Our target was a HIT family protein.

Target sequence: MSVKLHPQLQADTYTLGQICDCTLLLHKNALIPWFILVPDTNENEIFKLTANHQAQINNATNQLAHFVESHFKTDKLNIATIGNIVAQLHIHIIGRFTDDFCWPAPVWGQADFAEYKEQDLLSIKQTLIDNKLIFI

Starting antibody Fv, with its heavy chain (HC) and light chain (LC) each numbered sequentially: VH: QVQLQQPGTELVKPGASVKLSCKASGYTFTNYYIHWVKQRPGQGLEWIGHIDPDDGETNYNEKFKRMATLTVDKSSSTAYMQLSSLTSEDSAVYYCARSRPGYGYPFPYWGQGTSVTVSS VL: EIQMTQTTSSLSASLGDRVTISCRASQDISTFLNWYQQKPDGTVKLLIYYASVLRSGVPSRFSGSGSGTDYSLTISNLEQEDIATYFCQQYDDDLRTFGGGTKLEIK

Predicted starting complex, target first:
């Protein structure tokens, strides 16, 4: 139905649904609210997309960022593309707290891990659906 | 600097009620749960329940549900626990603690505790 | 209700020692376990959560391990400030039950 995910993205995440033209993923590490948008494209770089497609991705990013700030009560967001290991274009939207497990370092390269409680994961999914941010 | 301030002591007669306070500072009060924990002298800790200050929603340990009532006052950033129909078994230190919203989070910040003594 | 058992209620050790405090759950708690330190003055501090994740600012001589029903807290190179009572707490269910505590003394 949606873009085919790189195996590493699929293994590391829960698939939450679609937001605009993007597949919305949640990284499995519950230590930090870590969302990933995967645009429907074979391009690996944002600047190679059409202006309209870039605008759609920016809109999805902004809508998701508002949700992350509101739901998790974050102190800051980190929004980035990396792609050094997984070349498939994906945008990270990460909620940060001044007392989070690795502040002020970025979350990449950190070994600490915790699982989501099912109730907390369900709450995230339900709020996204109730706010009409995602569809299945 | 996150702080949860609790009064040090309360002396209460059997059968009476007491309302314990927990004044929060150094963060946005409505963004985090407040939990309450009981510790009898020389014994372990018991979770009483929590309140979400944003909407007032509560969750109680069934053991305490008939005697404990959790409330908040958003305007003063203060959480309250009312304990009713007190007996000597209720003499304990009562802590408040903060967690992120949800069920998958620890209590990184604690108040200093209020020592409640129930005696005639 | 998930019961948490710390069979050792009191433990004595020398400065510089390595000590291990055990905690057993009555059922599998899937590593949803915290360790708290309570100082003699009653001050409570989170040390470790999710069985092994060290809270930022806690000295690295503290570590946690375990899975299923059996968990432990290890303190290496024991210091005077480590005099305290140590509590485990499960949060696999809503009740967030605590162990009975292990009081650590230095001789």
């Amino acid at each position: 139905m949606s873009v085919k995910l790189h195996p590493q993205l699929q293994a590391d995440t829960y698939t939450l649904g679609q937001i605009c033209d993007c597949t919305l993923l949640l990284h499995k590490n519950a230590l930090i609210p870590w969302f990933i948008l995967v645009p429907d494209t074979n391009e690996n770089e944002i600047f190679k997309l059409t202006a309209n497609h870039q605008a759609q991705i920016n809109n999805a990013t902004n809508q998701l960022a508002h949700f992350v700030e509101s739901h998790f009560k974050t102190d800051k967001l980190n929004i980035a593309t990396i792609g050094n290991i997984v070349a498939q274009l994906h945008i990270h939207i990460i909620g940060r707290f001044t007392d989070d497990f690795c502040w002020p370092a970025p979350v990449w390269g950190q070994a600490d891990f915790a699982e989501y409680k099912e109730q907390d994961l369900l709450s995230i999914k339900q709020t996204l659906i109730d706010n009409k941010l995602i569809f299945i | 600097q996150v702080q949860l301030q609790q009064p040090g002591t309360e002396l209460v007669k059997p059968g009476a009620s007491v309302k314990l306070s927990c004044k929060a500072s150094g963060y946005t009060f409505t963004n985090y749960y407040i939990h309450w924990v009981k510790q009898r002298p020389g014994q372990g800790l018991e979770w009483i329940g929590h309140i979400d200050p944003d909407d007032g929603e509560t969750n109680y340990n069934e053991k305490f549900k008939r005697m404990a009532t959790l409330t908040v006052d958003k305007s003063s950033s203060t959480a309250y626990m009312q304990l009713s129909s007190l007996t000597s078994e209720d003499s304990a230190v009562y802590y408040c603690a903060r967690s992120r919203p949800g069920y998958g989070y620890p209590f990184p910040y604690w108040g200093q505790g209020t020592s409640v003594t129930v005696s005639s | 209700e998930i019961q948490m058992t710390q069979t050792t209620s009191s433990l004595s050790a020398s400065l510089g020692d390595r000590v291990t405090i055990s905690c057993r759950a009555s059922q599998d708690i899937s590593t949803f376990l915290n360790w708290y330190q309570q100082k003699p003055d009653g001050t409570v501090k989170l040390l470790i959560y999710y069985a092994s994740v060290l809270r930022s600012g806690v000295p690295s001589r503290f570590s946690g391990s375990g899975s299923g029903t059996d968990y432990s807290l290890t303190i290496s190179n024991l210091e005077q400030e480590d005099i305290a009572t140590y509590f485990c707490q499960q949060y696999d269910d809503d009740l967030r039950t605590f162990g009975g505590g292990t009081k650590l003394e230095i001789k």

Every structure and binding outcome here was a computer prediction, and none was measured in the laboratory.

The first step was HC Tyr105Val + LC Tyr91Asp, and as a result predicted affinity fell sharply. HC Tyr105, in CDR-H3, had only grazed target Ala30 and Asp120, while LC Tyr91, in CDR-L3, had made a backbone hydrogen bond to target Lys117. The variant could not be placed reliably on the target. Both mutations removed an aromatic ring, but we could not divide the blame between them.

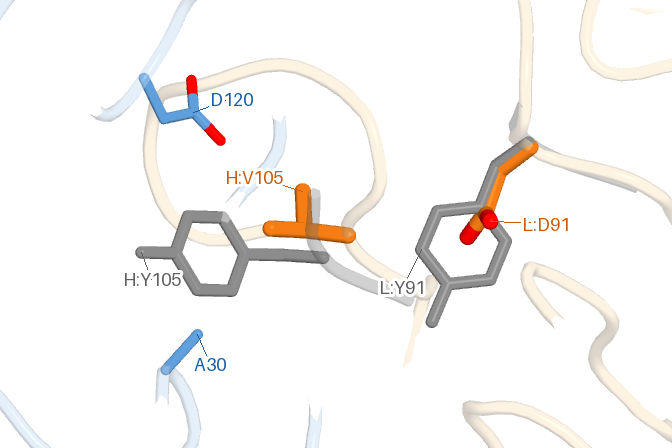
HC Tyr105Val + LC Tyr91Asp laid onto the earlier design's pose near target Ala30 and Asp120, with old side chains gray, new ones orange and target residues blue. Each close-up shows one of several predicted models, with close polar atoms joined by dashes; only those that persist from model to model count as bonds in the text.

With LC Tyr50Lys + LC Asp94Glu, the binder was predicted to hold the target far more loosely than the parent sequence, our best design so far. Tyr50, in CDR-L2, had lain against target Phe113, Ala114 and Glu115 and hydrogen-bonded to the Glu115 backbone. Asp94, in CDR-L3, had hydrogen-bonded to target Gln119. Again, no dependable pose emerged. A flexible, charged lysine was plausibly a poor substitute for a flat ring against that loop, although the longer acid at 94 may have contributed.

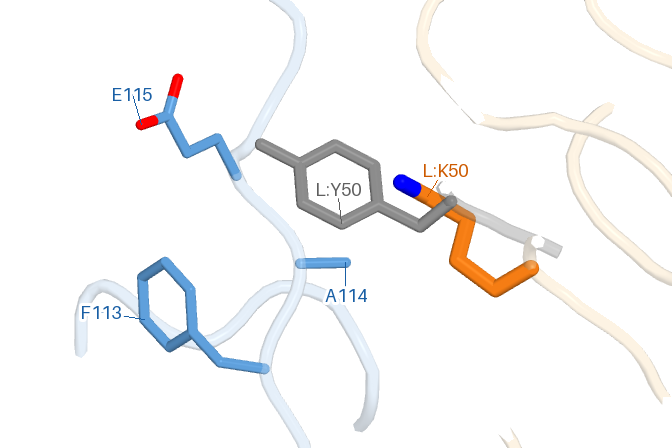
LC Tyr50Lys beside target Phe113, Ala114 and Glu115.

Bearing LC Tyr91Thr alone, the binder was expected to bind much less strongly. Tyrosine's hydrogen bond to target Lys117 had come from its backbone, which threonine also has, yet the variant had no trustworthy pose. That suggested the large ring mattered in its own right, perhaps by supporting the surrounding loops.

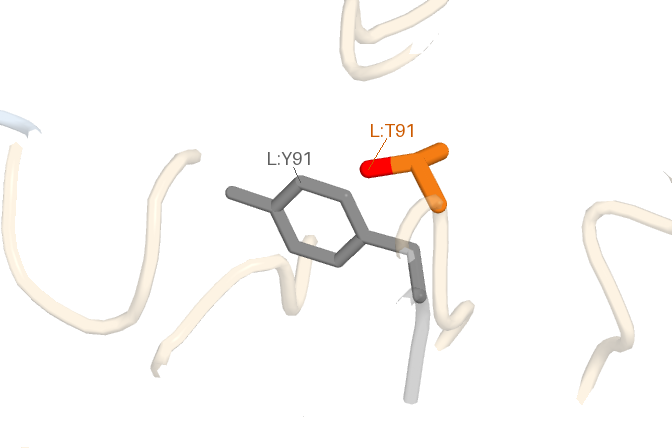
Close-up of LC Tyr91Thr, with no target residue near enough to be drawn.

As a result of HC Gly102Leu, a great deal of predicted affinity was gained. The glycine, in CDR-H3, had merely brushed target Asp120, whereas leucine rested against His71, on a target helix. Its neighbours rearranged too. HC Pro101 met target Lys73, and HC Tyr103 left target Gln119 to lie against His71 and hydrogen-bond with it. The backbone bonds from HC Tyr103 and Gly104 to target Asp120 disappeared. Leucine added nonpolar surface and restricted the backbone, so it probably favored a loop shape that suited this helix. We carried it forward.

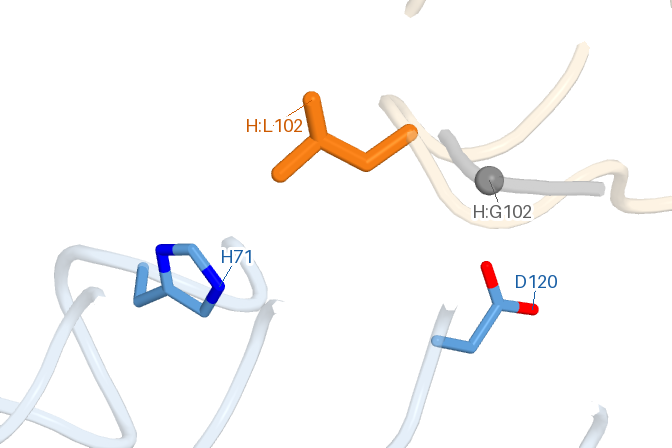
HC Gly102Leu with target His71 and Asp120.

Owing to LC Val53Ile, the modelled complex strengthened. This CDR-L2 position touched target Leu31 and Asp112 both before and after. With the partners unchanged, the likely explanation was that isoleucine's extra carbon filled the space beside the nonpolar Leu31 more snugly. This mutation also joined the parent sequence.

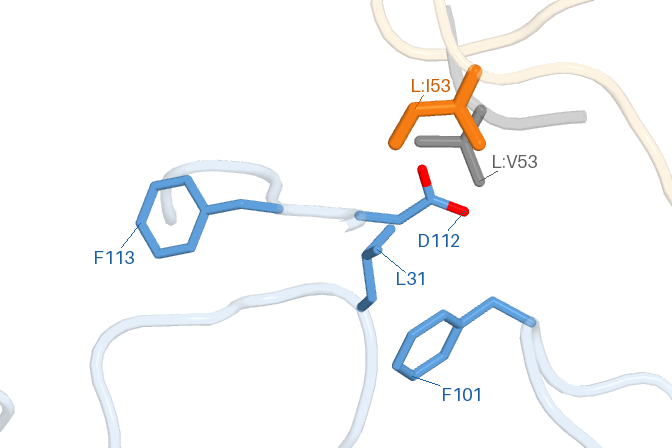
LC Val53Ile among target Leu31, Phe101, Asp112 and Phe113.

Next came HC Tyr103Pro + LC Asp92Tyr, and predicted affinity dropped steeply. By now Tyr103 hydrogen-bonded to target His71 and Ser123 and nestled among His71, Phe72, Asp120 and Ile124. Proline kept only the Asp120 contact, and HC Leu102 shifted from target His71 to Phe72. In CDR-L3, position 92 went from a backbone bond with target Lys117 to a faint touch. The lost tyrosine looked the likelier cause, though this step alone could not establish that.

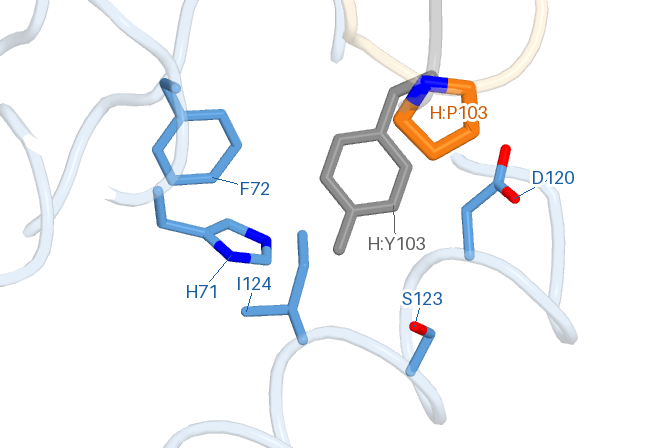
HC Tyr103Pro with target His71, Phe72, Asp120, Ser123 and Ile124.

As for LC Asp92Asn, it was predicted to bind about as tightly as the parent sequence, which we kept. Aspartate's backbone bond to target Lys117 gave way to a glancing contact. Apparently neither that bond nor the negative charge was essential, even beside a lysine.

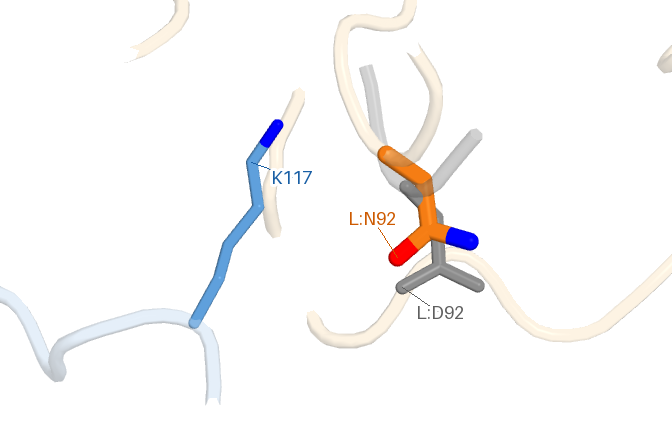
LC Asp92Asn beside target Lys117.

Carrying HC Gly104Ile, the binder was computed to bind far less strongly. Neither residue at this CDR-H3 position made a lasting contact with the target, but the adjacent HC Tyr103 no longer lay against target His71. Glycine can adopt backbone angles that a branched isoleucine resists, so the damage may have come through the shape of the loop.

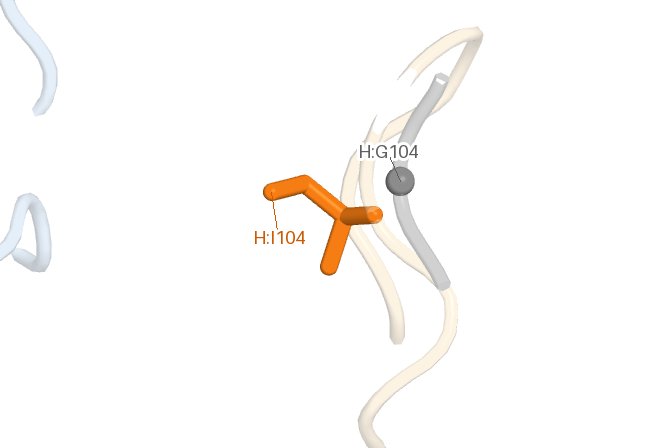
Close-up of HC Gly104Ile, with no target residue within drawing range.

With LC Asp92Tyr on its own, predicted affinity was essentially neither gained nor lost, and the parent sequence stood. Tyrosine made the same backbone bond to target Lys117 as aspartate had. So this position tolerated a very different side chain, which pointed to HC Tyr103Pro as the trouble in the earlier pair.

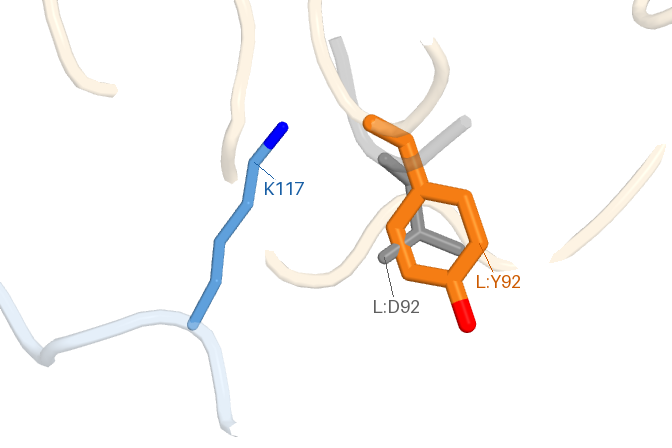
LC Asp92Tyr beside target Lys117.

Owing to LC Tyr91Phe + LC Arg96Trp, the predicted complex grew stronger. Phenylalanine preserved both the ring and the backbone bond to target Lys117. Position 96, also in CDR-L3, had no persistent target contact as either arginine or tryptophan. Nearby, LC Tyr50 picked up target Leu31 while giving up Phe113 and its bond to the Glu115 backbone. These contacts did not readily explain the gain. Better packing within the antibody was one possibility, but neither mutation could be credited separately. Both entered the parent sequence.

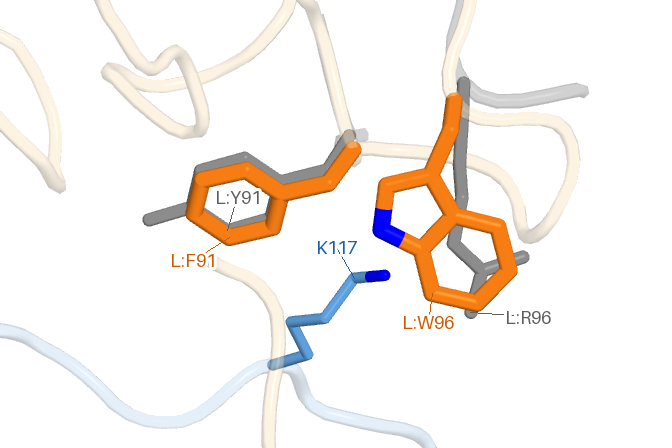
LC Tyr91Phe + LC Arg96Trp with target Lys117.

We then saw HC Tyr103Pro by itself, and computed affinity decreased greatly. The hydrogen bonds to target His71 and Ser123 vanished, and of the ring's contacts with those residues and with Phe72, Asp120 and Ile124, only Asp120 remained. HC Arg100 also lost its contact with target Asp100, while HC Tyr105 lost its contact with target Lys117 and its hydrogen bond to Asp120. Proline offered neither the reach nor the hydroxyl of tyrosine, and it probably distorted the loop as well.

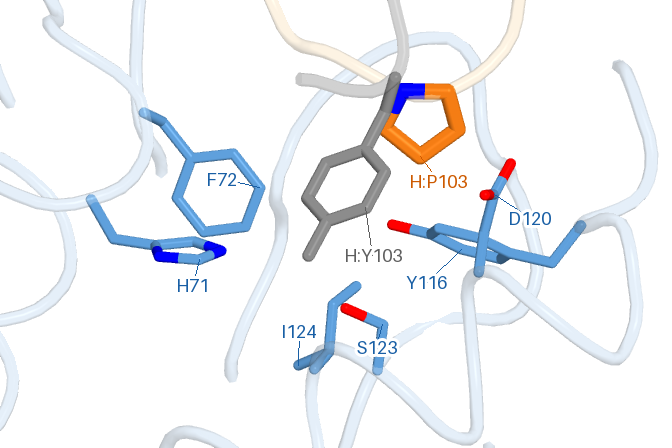
HC Tyr103Pro with target His71, Phe72, Tyr116, Asp120, Ser123 and Ile124.

With HC Tyr32Phe + HC Gly104Ile, the model had the binder holding the target more loosely. Tyr32, in CDR-H1, had hydrogen-bonded to target Asp75, and phenylalanine, lacking the hydroxyl, made no stable contact. Isoleucine at 104 just skimmed target Leu31. HC Asp54 lost its salt bridge to target Lys73, and HC Arg100 lost its bond to the target's Asp99 backbone and its contact with Asp100. Since Gly104Ile had already hurt alone, the cost of the missing hydroxyl stayed uncertain.

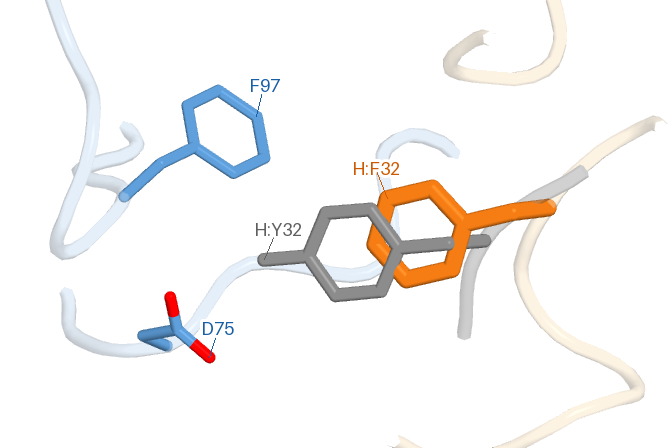
HC Tyr32Phe with target Asp75 and Phe97.

Bearing the reversion HC Leu102Gly, the binder was predicted to bind much more weakly. In this parent sequence leucine had touched target His71 only lightly, and glycine made no lasting contact. Yet HC Tyr103 lost its bond to target Ser123, and HC Tyr105 lost its contact with target Lys117 and its bond to Asp120. This supported the idea that leucine's value lay mostly in positioning its neighbours.

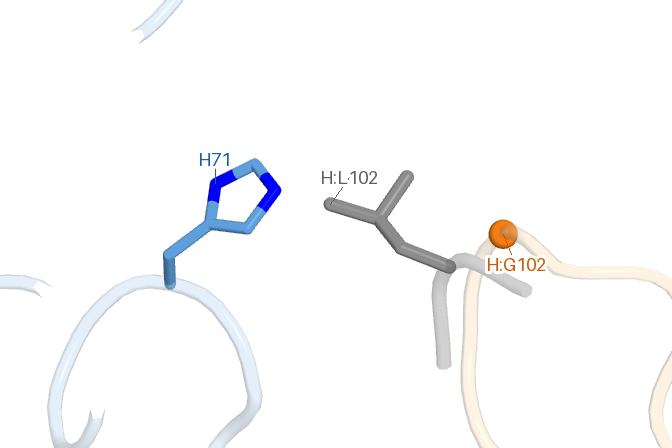
HC Leu102Gly beside target His71.

As a result of HC Gly104Ile + HC Pro106Tyr, some predicted affinity was lost. Neither CDR-H3 position consistently engaged the target, before or after. However, HC Arg100 again lost its bond to the target's Asp99 backbone and its contact with Asp100. Replacing a glycine and a proline could well have reshaped the loop, though the separate effect of Pro106Tyr remained unknown.

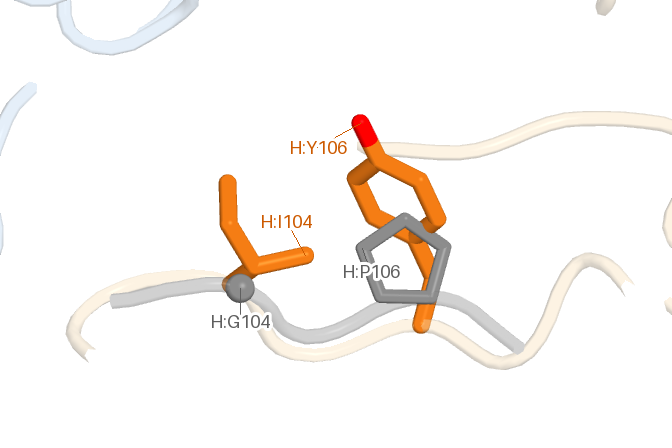
Close-up of HC Gly104Ile + HC Pro106Tyr, with no target residue close enough to appear.

With LC Asp92Tyr, now alongside LC Phe91 and Trp96, the modelled complex stayed about as strong as before. The backbone bond to target Lys117 persisted, and LC Phe91 gained a packing contact with that lysine. The added contact brought no clear benefit, so aspartate stayed.

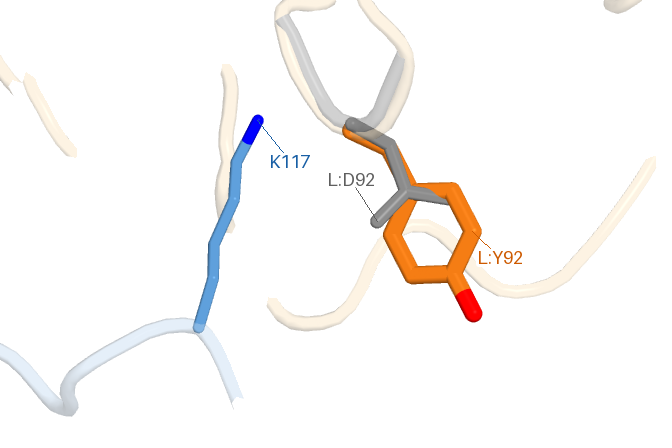
LC Asp92Tyr next to target Lys117.

As a result of LC Phe91Lys, expected affinity fell a long way. The backbone bond to target Lys117 survived, but HC Tyr105 no longer lay against target Lys117 and Asp120, and LC Tyr49 came away from target Leu31. A positive charge near the target's lysine may have been unwelcome. More generally, every variant without a ring at 91 had fared badly, suggesting that the ring braced this part of the binding surface.

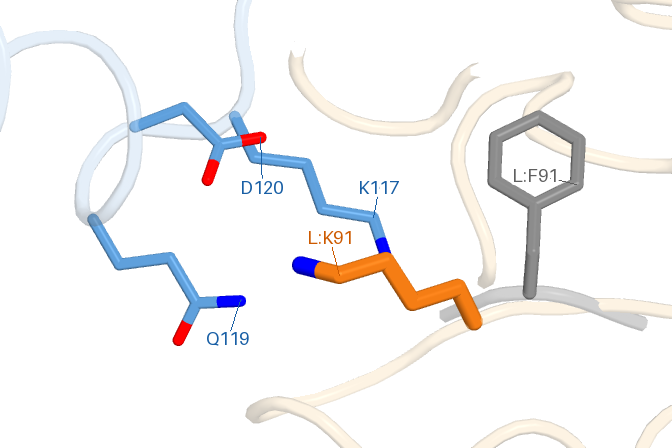
LC Phe91Lys with target Lys117, Gln119 and Asp120.

The best design overall therefore carried HC Gly102Leu + LC Val53Ile + LC Tyr91Phe + LC Arg96Trp. It was predicted to bind far better than the starting antibody, with a confidently modelled interface.

Final sequence: VH: QVQLQQPGTELVKPGASVKLSCKASGYTFTNYYIHWVKQRPGQGLEWIGHIDPDDGETNYNEKFKRMATLTVDKSSSTAYMQLSSLTSEDSAVYYCARSRPLYGYPFPYWGQGTSVTVSS VL: EIQMTQTTSSLSASLGDRVTISCRASQDISTFLNWYQQKPDGTVKLLIYYASILRSGVPSRFSGSGSGTDYSLTISNLEQEDIATYFCQQFDDDLWTFGGGTKLEIK

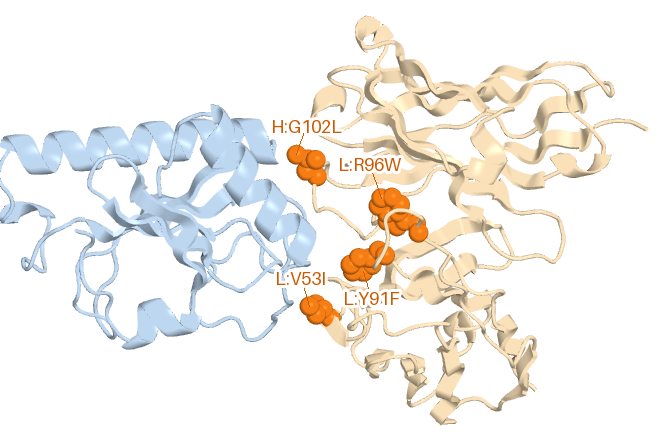
The whole final complex, with the target pale blue, the binder pale orange and the side chains that differ from the start as orange spheres.

So what did this target want from a binder? Above all, the predictions favored a CDR-H3 that set HC Tyr103 against the helical patch of target His71, Phe72, Asp120, Ser123 and Ile124, using both ring and hydroxyl. That went with leucine at HC 102 and glycine at HC 104. On the light chain, they favored an aromatic ring at 91 and the larger nonpolar isoleucine at 53, beside target Leu31. Tryptophan at LC 96 was favored only as tested, together with Phe91.

Around these, the final model matched charge with charge: HC Asp52 and Asp54 with target Lys73, and HC Arg98 and Arg100 with target Asp99. It also placed HC Tyr32 at target Asp75, HC Tyr105 at target Lys117 and Asp120, and LC Tyr50 at target Leu31 and Ala114. None of these binder residues was changed in isolation, so their individual worth remained open. LC 92 was forgiving, accepting aspartate, asparagine or tyrosine.

The predictions argued against glycine at HC 102, proline at HC 103, isoleucine at HC 104, and small or charged residues at LC 91. Several of the costliest mutations struck side chains that scarcely met the target, so a residue's likely role in shaping a loop deserved as much attention as its contacts.